# Exploring mutations in a minibinder against a PcfJ-like protein

The target is a PcfJ-like protein from Eubacteriales.

Target sequence: MEYRGYLDMCRRMGYDMKNSFVLYPKDLQKSYDKTARRYGQKIDTLTKRDFAAVYLQLSGRLDFEKDGLKIVYPDTPDDIVAEGNALHHCVGSYVERVAEEECIILFLRRCADECKPFYTIEVRGQEVVQIRGAGNCGMMPEVEAFVAAWKQRALCAPLPAAAA

Starting binder sequence: NQEAIREAIRLMLRILEAGGSSQARRDFIKVLRDFLSSGGPITEKQLRLMMIIFPNILEEEELEEEIEEEQQ

Structure prediction before any mutation:
């Protein structure tokens, strides 16, 4: 239990899991305690890193623009929080789920006003799980048409979980 | 400017390839190489994401080196 917890923290922190000094500490309790302190101090930074890696690995694959609407990727967890605040929904709570690769959050924006939140999209695997506008409103017809075209173009093949 | 973006990525690769061999470093090297080899345009947004990840990889190497020093 403690050894697995130690190794899990090392893996999340990005240490070389084939490095014998990492795998076989001389004093497990001391190494665990030190690693746990570093992990707690860095958890926000690690979340930012893992979050960025998700969108980098999409490699523009989910990009799409049609009829004045476009898909926009968040850069940081703060972008997801800001989206939820602007649209008055709780998408901000999804930051850890994205960093842990449980889902992907994308923004649907108007091309003429890319900085103004419009709709938020949740994707799991190859499925659009949810699309929410202001106050959790449903899709208007132009948004429905955009999403249908986007799904057909972008979600017809598996998303790369590993770098492709 | 594509040439500037690609040069920034090549610099990051040079630095990463000169250092340690953590899993995060190896994974990131592969991602950067794949971007360079793809031949398609690399966006400023993609570079910005790389710049978020890159310093974290270097800091992790420094922490790992401290573990090795403590155990020698």
């Amino acid at each position: 239990m403690e050894y697995r917890g130690y190794l899990d923290m090392c893996r999340r922190m990005g240490y070389d899991m084939k490095n014998s000094f990492v795998l076989y500490p001389k004093d497990l309790q001391k190494s665990y305690d030190k690693t746990a302190r570093r992990y707690g101090q860095k958890i926000d930074t690690l979340t930012k890193r893992d979050f960025a890696a998700v969108y980098l690995q999409l490699s523009g694959r989910l990009d799409f623009e049609k009829d004045g609407l476009k898909i926009v990727y968040p850069d940081t967890p703060d972008d997801i929080v800001a989206e939820g605040n602007a649209l008055h929904h709780c998408v901000g709570s999804y930051v850890e789920r994205v960093a842990e690769e449980e889902c992907i959050i994308l923004f649907l924006r108007r091309c003429a006003d890319e900085c103004k939140p419009f709709y938020t999209i949740e994707v799991r695997g190859q499925e659009v799980v949810q699309i929410r506008g202001a106050g959790n409103c449903g899709m208007m017809p132009e948004v429905e048409a955009f999403v249908a075209a986007w799904k057909q173009r972008a979600l017809c093949a598996p998303l790369p979980a590993a770098a492709a | 400017n594509q040439e500037a973006i690609r040069e920034a990525i090549r610099l990051m690769l040079r630095i990463l390839e000169a250092g340690g061999s953590s899993q995060a470093r190896r994974d990131f090297i592969k991602v950067l190489r794949d971007f360079l080899s793809s031949g398609g345009p690399i966006t400023e947004k993609q570079l910005r994401l790389m710049m978020i990840i890159f310093p974290n990889i270097l800091e992790e190497e420094e922490l790992e080196e401290e573990i090795e020093e403590e155990q020698q």

All structures and changes in binding described here come from computation, not from measurement.

## Variant 1: Phe35 to Leu

Phe35, in the binder's second helix, packs against the target's Leu56. With this residue mutated to Leu, predicted binding is about the same as for the starting design, which remains the current lead.

The smaller side chain only grazes the target's Leu56 and Ser59. Elsewhere, the binder's Phe28, Val31 and Glu60 pick up packing contacts, while its Arg26 loses a salt bridge to the target's Asp16. These gains and losses may roughly cancel.

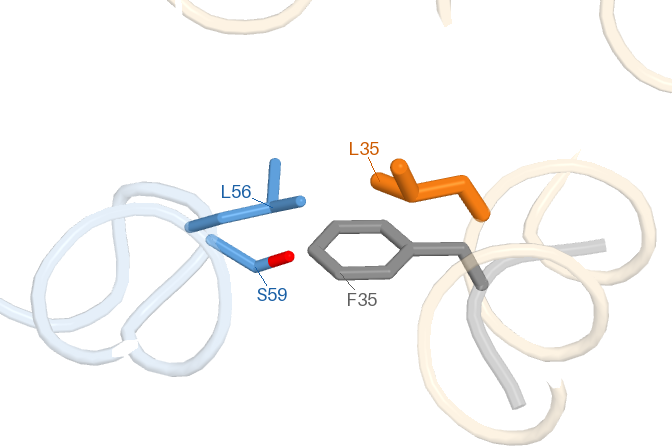
Phe35 to Leu beside the target's Leu56 and Ser59, with the old side chain in gray, the new one in orange and target residues in blue. In every panel, a dashed line is a polar contact in that particular model; a bond that most other predictions lack is treated as absent in the text.

## Variant 2: Lys45 to Arg and Leu63 to Glu

Both positions lie in the binder's third helix. Lys45 forms a salt bridge with Asp75 in a target loop and a hydrogen bond to the backbone of Tyr73, while Leu63 packs against the target's Tyr15, Arg38 and Lys42. The variant comes out ahead in the prediction and becomes the current lead, carrying both mutations forward.

Arg45 keeps the salt bridge, packs on Tyr73 and hydrogen-bonds to the backbone of the target's Pro74. Glu63 still lies against Tyr15 and Arg38, and adds a hydrogen bond to Tyr15 and a salt bridge to Lys42. Arginine's broad, charged tip plausibly suits the loop, and an acid suits basic neighbors, but the two effects cannot be separated.

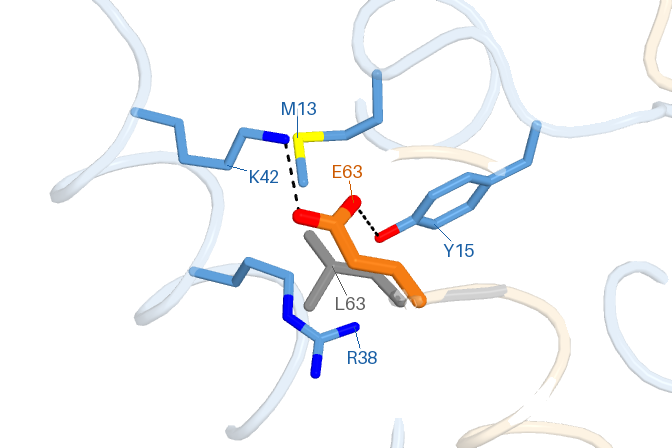
Leu63 to Glu, shown with the target's Met13, Tyr15, Arg38 and Lys42.

## Variant 3: Glu63 to Lys

This mutation reverses the charge of binder residue 63, where Glu bonds to the target's Tyr15 and Lys42 and packs on Arg38. It is predicted to weaken binding, so Glu63 stays.

Lys63 still packs on Tyr15 and Arg38, and its backbone hydrogen-bonds to Arg38, but the salt bridge and the hydrogen bond to Tyr15 are gone. A positive charge is probably unwelcome so near the target's Arg38 and Lys42.

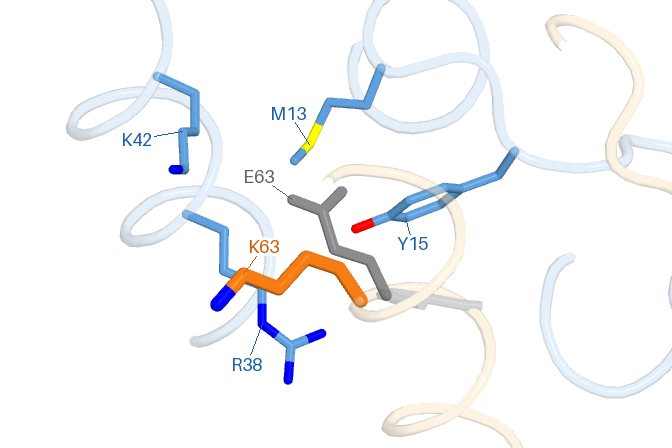
Glu63 to Lys among the target's Met13, Tyr15, Arg38 and Lys42.

## Variant 4: Leu49 to Phe and Glu64 to Ile

In the binder's third helix, Leu49 nestles against the target's Ala52, Tyr55, Leu56 and Asp75. Glu64 packs on the target's Tyr15 and Asp16 and hydrogen-bonds to Asn19 and the Asp16 backbone. The double mutant is expected to be a weaker binder than the current lead, and neither mutation is kept.

Phe49 reaches the same partners as Leu did, whereas Ile64 retains only Tyr15, since a hydrocarbon side chain cannot form hydrogen bonds. The binder's Arg45 also loses its bond to the target's Pro74. The cost could come from the missing polar contacts, from the bulkier ring disturbing its neighbors, or from both.

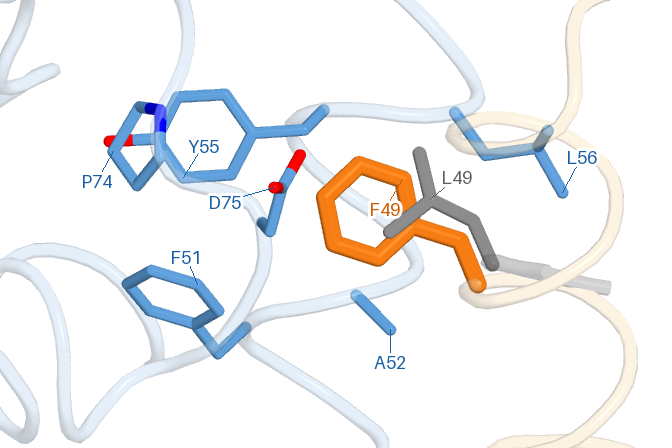
Leu49 to Phe, with the target's Phe51, Ala52, Tyr55, Leu56, Pro74 and Asp75.

## Variant 5: Gln71 to Asn

Near the binder's C-terminus, Gln71 packs on the target's Phe21, Pro25 and Lys26 and hydrogen-bonds to the backbone at Phe21 and Lys26. Shortening it to Asn leaves predicted binding essentially unchanged, and the current lead keeps Gln.

Asn71 preserves the packing on Phe21 and Pro25 and a hydrogen bond to the Lys26 backbone. The shorter amide seems able to do much of the same job.

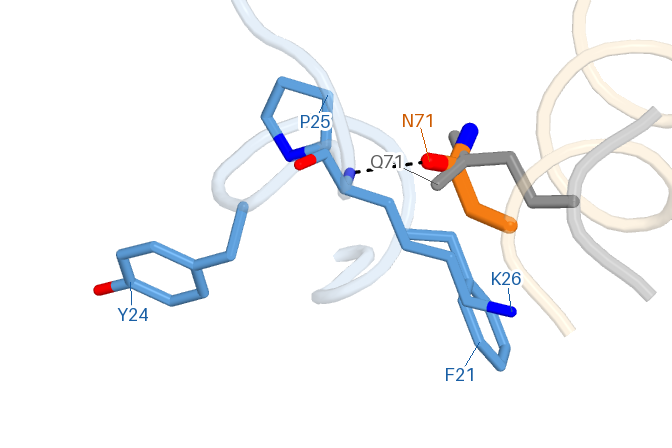
Gln71 to Asn next to the target's Phe21, Tyr24, Pro25 and Lys26.

## Variant 6: Phe35 to Thr and Arg45 to Phe

The binder's Phe35 rests on the target's Leu56, and its Arg45 engages the target loop through Tyr73, Pro74 and Asp75. Together, these mutations are predicted to destabilize the complex severely, and both are dropped.

The variant cannot be placed reliably on the target, so there are no new contacts to interpret. On chemical grounds, Phe cannot replace a salt bridge, and Thr offers much less hydrophobic surface than the ring it replaces. Either could contribute.

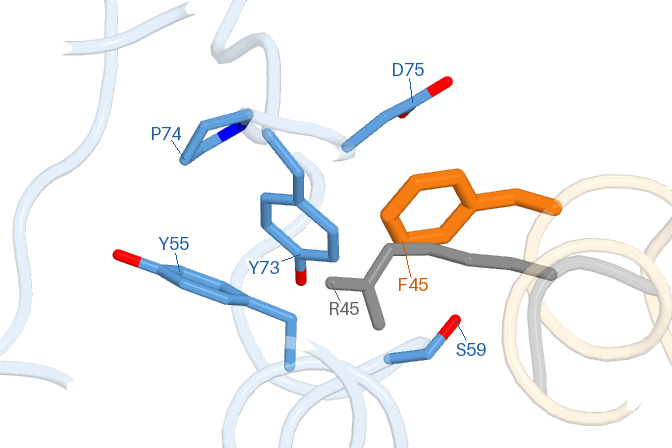
Arg45 to Phe, shown with the target's Tyr55, Ser59, Tyr73, Pro74 and Asp75.

## Variant 7: Asn56 to Leu and Glu63 to Ile

Asn56, midway along the binder's third helix, packs on the target's Arg49. Glu63 contacts the target's Tyr15, Arg38 and Lys42. With both replaced by hydrophobic residues, the binder is predicted to bind more tightly, and this variant becomes the current lead.

The binder settles into a shifted position. Its new Leu56 spreads over the target's Thr45, Lys48 and Arg49, and Ile63 packs on Gln41 and Lys42. The binder's Glu64 takes over the salt bridge to Lys42 while giving up its bond to the target's Asp16 backbone.

Long polar side chains such as Lys and Arg have hydrocarbon stems, which can make a good surface for Leu and Ile. That packing may explain the gain, although the paired mutations and the shift prevent crediting either residue alone.

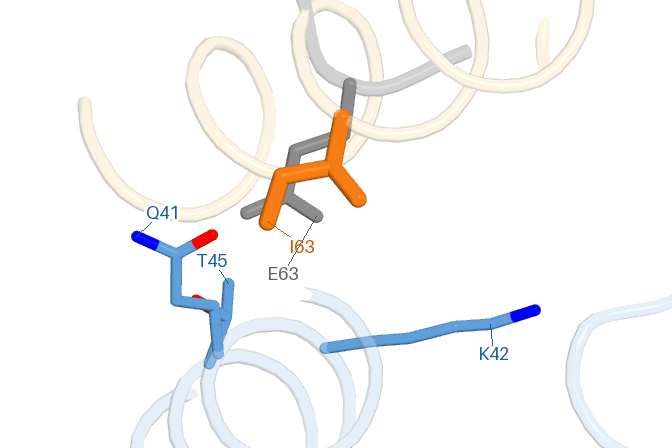
Glu63 to Ile near the target's Gln41, Lys42 and Thr45, with the old binder laid onto the new pose.

## Variant 8: Arg45 to Ile and Arg48 to Tyr

These binder arginines sit a helical turn apart, and each forms a salt bridge with the target's Asp75. Arg45 also contacts the target's Tyr73 and Pro74. The variant falls far behind in the prediction, so both arginines stay.

Ile45 finds no lasting contact with the target, and Tyr48 merely packs against Asp75. Stripping that carboxylate of its positive partners is the likely reason for so large a drop.

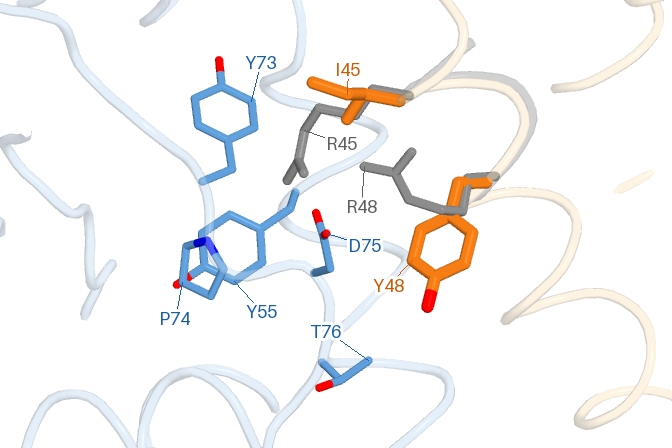
Arg45 to Ile and Arg48 to Tyr, with the target's Tyr55, Tyr73, Pro74, Asp75 and Thr76.

## Variant 9: Glu59 to Ile

In the current lead, the binder's Glu59 only brushes the target's Thr45, having lost the salt bridge to Lys42 that it made in the starting design. Mutation to Ile is predicted to strengthen binding and is carried forward in a new current lead.

Ile59 packs against Thr45, whose methyl group offers a small nonpolar surface. It probably helps by turning an underused charged position into a packing contact, between the binder's Leu56 and Ile63 on the same helical face.

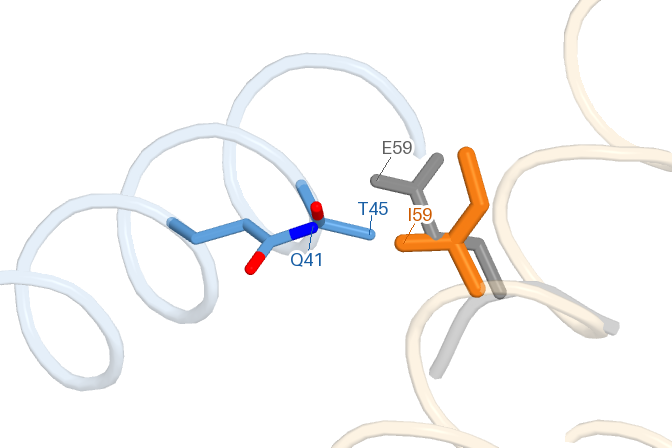
Glu59 to Ile beside the target's Gln41 and Thr45.

## Variant 10: Arg45 to Leu

Here the binder's Arg45 is mutated alone, testing its packing on the target's Tyr73, hydrogen bond to Pro74 and salt bridge to Asp75. The variant is predicted to bind more weakly and is set aside.

Leu45 keeps the packing on Tyr73 but makes neither polar interaction, and the binder's Leu49 loses contact with Asp75. This suggests that hydrophobic contact is not enough at position 45, and that the charged, hydrogen-bonding tip matters.

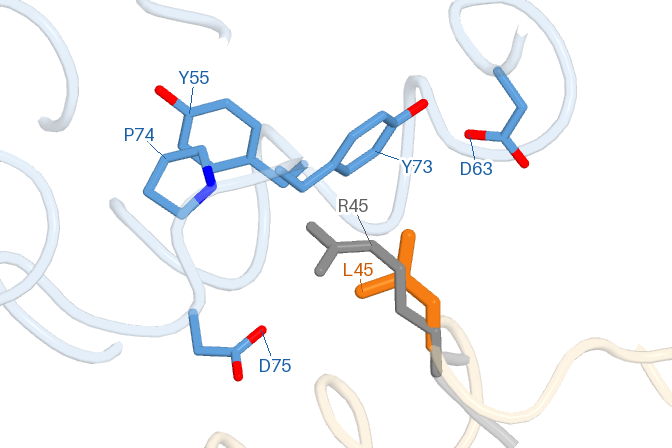
Arg45 to Leu, shown with the target's Tyr55, Asp63, Tyr73, Pro74 and Asp75.

## Variant 11: Met50 to Leu

Met50, in the binder's third helix, packs on the target's Leu56. Swapping it for Leu makes no appreciable difference to predicted binding, and Met is retained.

Leu50 touches the same target residue, with only minor contact changes elsewhere. Either hydrophobic side chain appears adequate, as might be expected from their similar size.

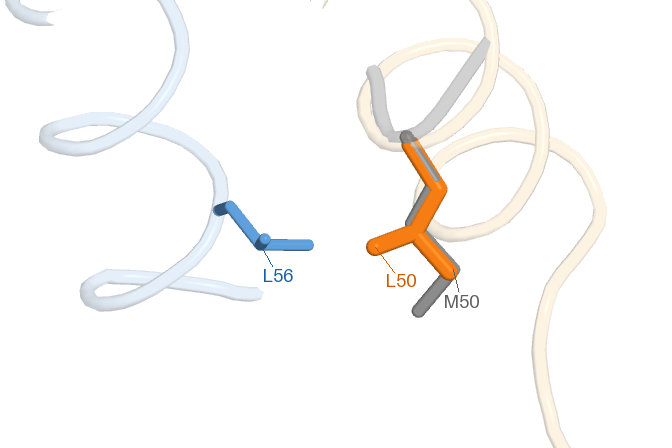
Met50 to Leu against the target's Leu56.

## Variant 12: Arg45 to Ala and Leu49 to Tyr

The binder's Arg45 holds the target loop from Tyr73 to Asp75, and its Leu49 packs on the target's Ala52, Tyr55, Leu56 and Asp75. This pair of mutations is predicted to destabilize the complex, so the current lead is unchanged.

Ala45 loses the loop and just skims the target's Leu56 and Ser59. Tyr49 packs on Ala52, Ala53 and Leu56, but not on Tyr55 or Asp75, and the binder's Gln46 and Met50 come away from the target's Leu56. Losing the arginine could account for the result, though the larger ring may also unsettle local packing.

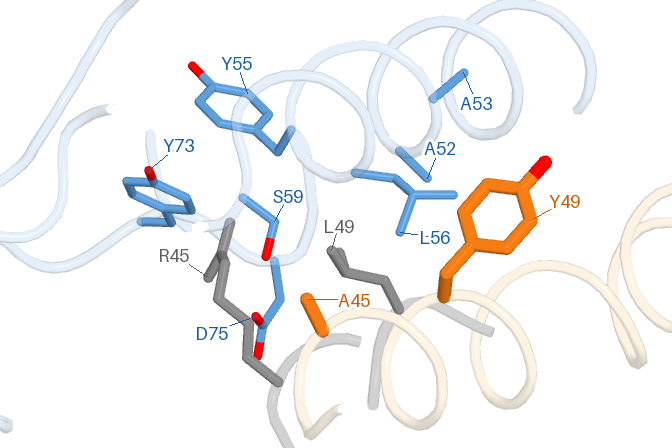
Leu49 to Tyr and Arg45 to Ala, with the target's Ala52, Ala53, Tyr55, Leu56, Ser59, Tyr73 and Asp75.

## Variant 13: Ile9 to Val and Ile57 to Val

Ile9, in the binder's first helix, has no consistent contact with the target, and Ile57, in the third, only grazes the target's Arg49. The variant comes out level with the current lead in the prediction and is not adopted.

Val9 likewise stays clear of the target, and Val57 grazes Arg49 as before. Trimming residues that contribute so little to the interface apparently has little effect.

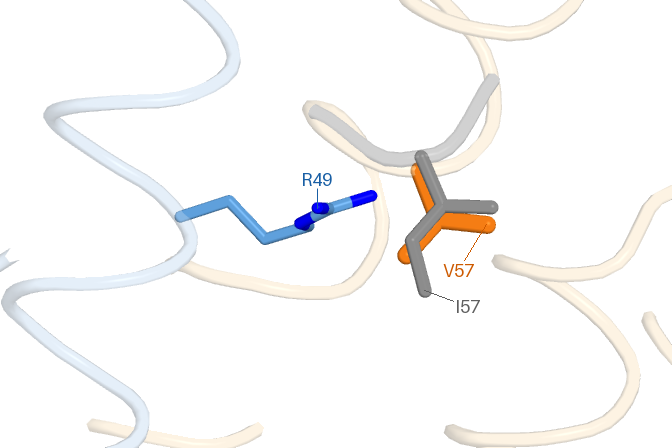
Ile57 to Val near the target's Arg49.

## Variant 14: Ile53 to Val

The binder's Ile53 lies across the target's Ala52, Ala53 and Leu56. With Val in its place, the design is expected to be a weaker binder, and Ile53 stays.

Val53 still covers the alanines but no longer reaches the target's Leu56. New packing by the binder's Ile52 and Ile57 does not seem to compensate. Within a hydrophobic patch, even one carbon of reach can evidently matter.

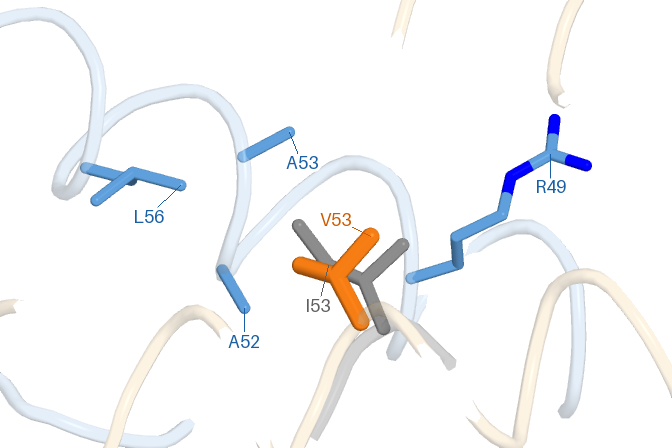
Ile53 to Val, with the target's Arg49, Ala52, Ala53 and Leu56.

## Variant 15: Ile53 to Phe and Glu70 to Trp

The binder's Ile53 packs on the target's Ala52, Ala53 and Leu56. Near the end of the same helix, Glu70 forms salt bridges with the target's Lys34 and Arg38 and a hydrogen bond to Tyr15. These mutations are predicted to weaken binding sharply, and neither is kept.

No trustworthy binding arrangement emerges, so any explanation is tentative. Phe may be too bulky for the space over the alanines, and Trp cannot supply Glu70's negative charge.

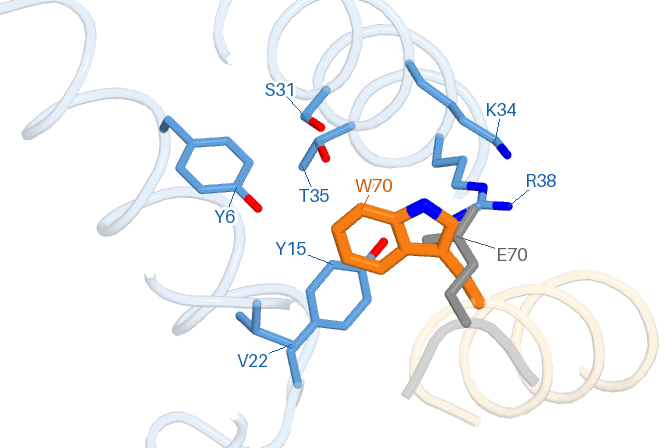
Glu70 to Trp, shown with the target's Tyr6, Tyr15, Val22, Ser31, Lys34, Thr35 and Arg38.

## Variant 16: Ile63 to Asn

The binder's Ile63 packs on the target's Gln41 and Lys42. Mutating it to Asn is predicted to make binding much weaker, so the current lead stands.

Asn63 makes no persistent contact, and the damage spreads. The binder's Ile59 leaves the target's Thr45, Glu64 loses its salt bridge to Lys42, and Glu70 loses its hydrogen bond to Tyr15. Position 63 seems to help seat this stretch of helix. Short, neutral Asn offers neither the packing of Ile nor the charge pairing that Glu made before the binder shifted.

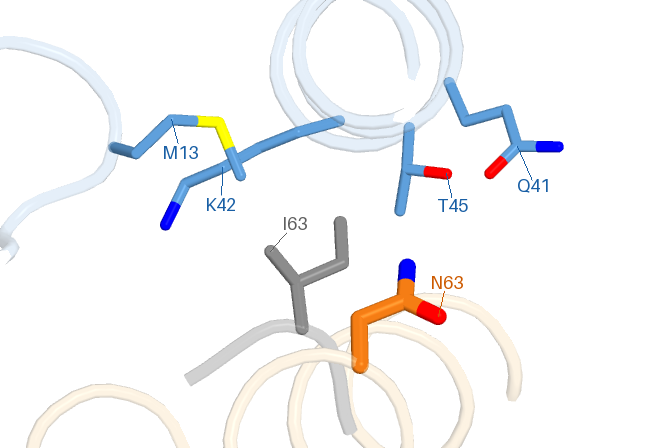
Ile63 to Asn, with the target's Met13, Gln41, Lys42 and Thr45.

## The resulting design

The best design overall is variant 9, which differs from the start by Lys45 to Arg, Asn56 to Leu, Glu59 to Ile and Leu63 to Ile. It is predicted to bind far more tightly than the starting design, and its interface is modelled with confidence.

Final binder sequence: NQEAIREAIRLMLRILEAGGSSQARRDFIKVLRDFLSSGGPITERQLRLMMIIFPLILIEEEIEEEIEEEQQ

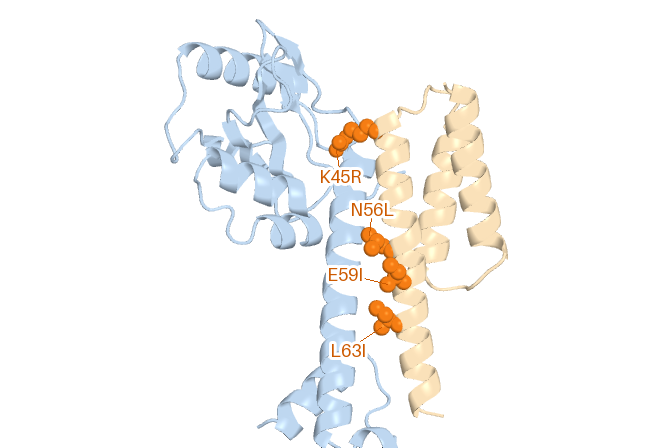
The whole final complex, with the target in pale blue, the binder in pale orange and side chains that differ from the start as orange spheres.

## What this target wants from a binder

The predictions favor a long helix with a hydrophobic middle and complementary charges at either end. At one end, the binder's Arg45 and Arg48 pair with the target's Asp75. Every variant that puts an uncharged residue at position 45 comes out behind in the prediction, although only Leu is tested alone.

Next, the binder's Leu49 and Ile53 cover the target patch around Ala52 and Leu56, supported by Phe35 and Met50. Medium-sized aliphatic side chains are favored at 49 and 53. Val appears too short at 53, and aromatic rings at either position occur only in double mutants with weaker predicted binding.

Further along, the binder's Leu56, Ile59 and Ile63 pack along the target helix from Gln41 to Arg49, a polar-looking surface where the predictions nonetheless favor hydrophobic partners. Lys and Asn are both worth avoiding at 63. The binder's Glu60, Glu64, Glu66 and Glu70 pair with the target's Arg49, Lys42, Arg38 and Lys34, and seem worth keeping acidic, though none is tested alone.

Conservative mutations at binder positions 9, 35, 50, 57 and 71 make little predicted difference. The better prospect appears to be a position that faces the target but hardly touches it, filled with a side chain that can pack while the existing salt bridges stay intact.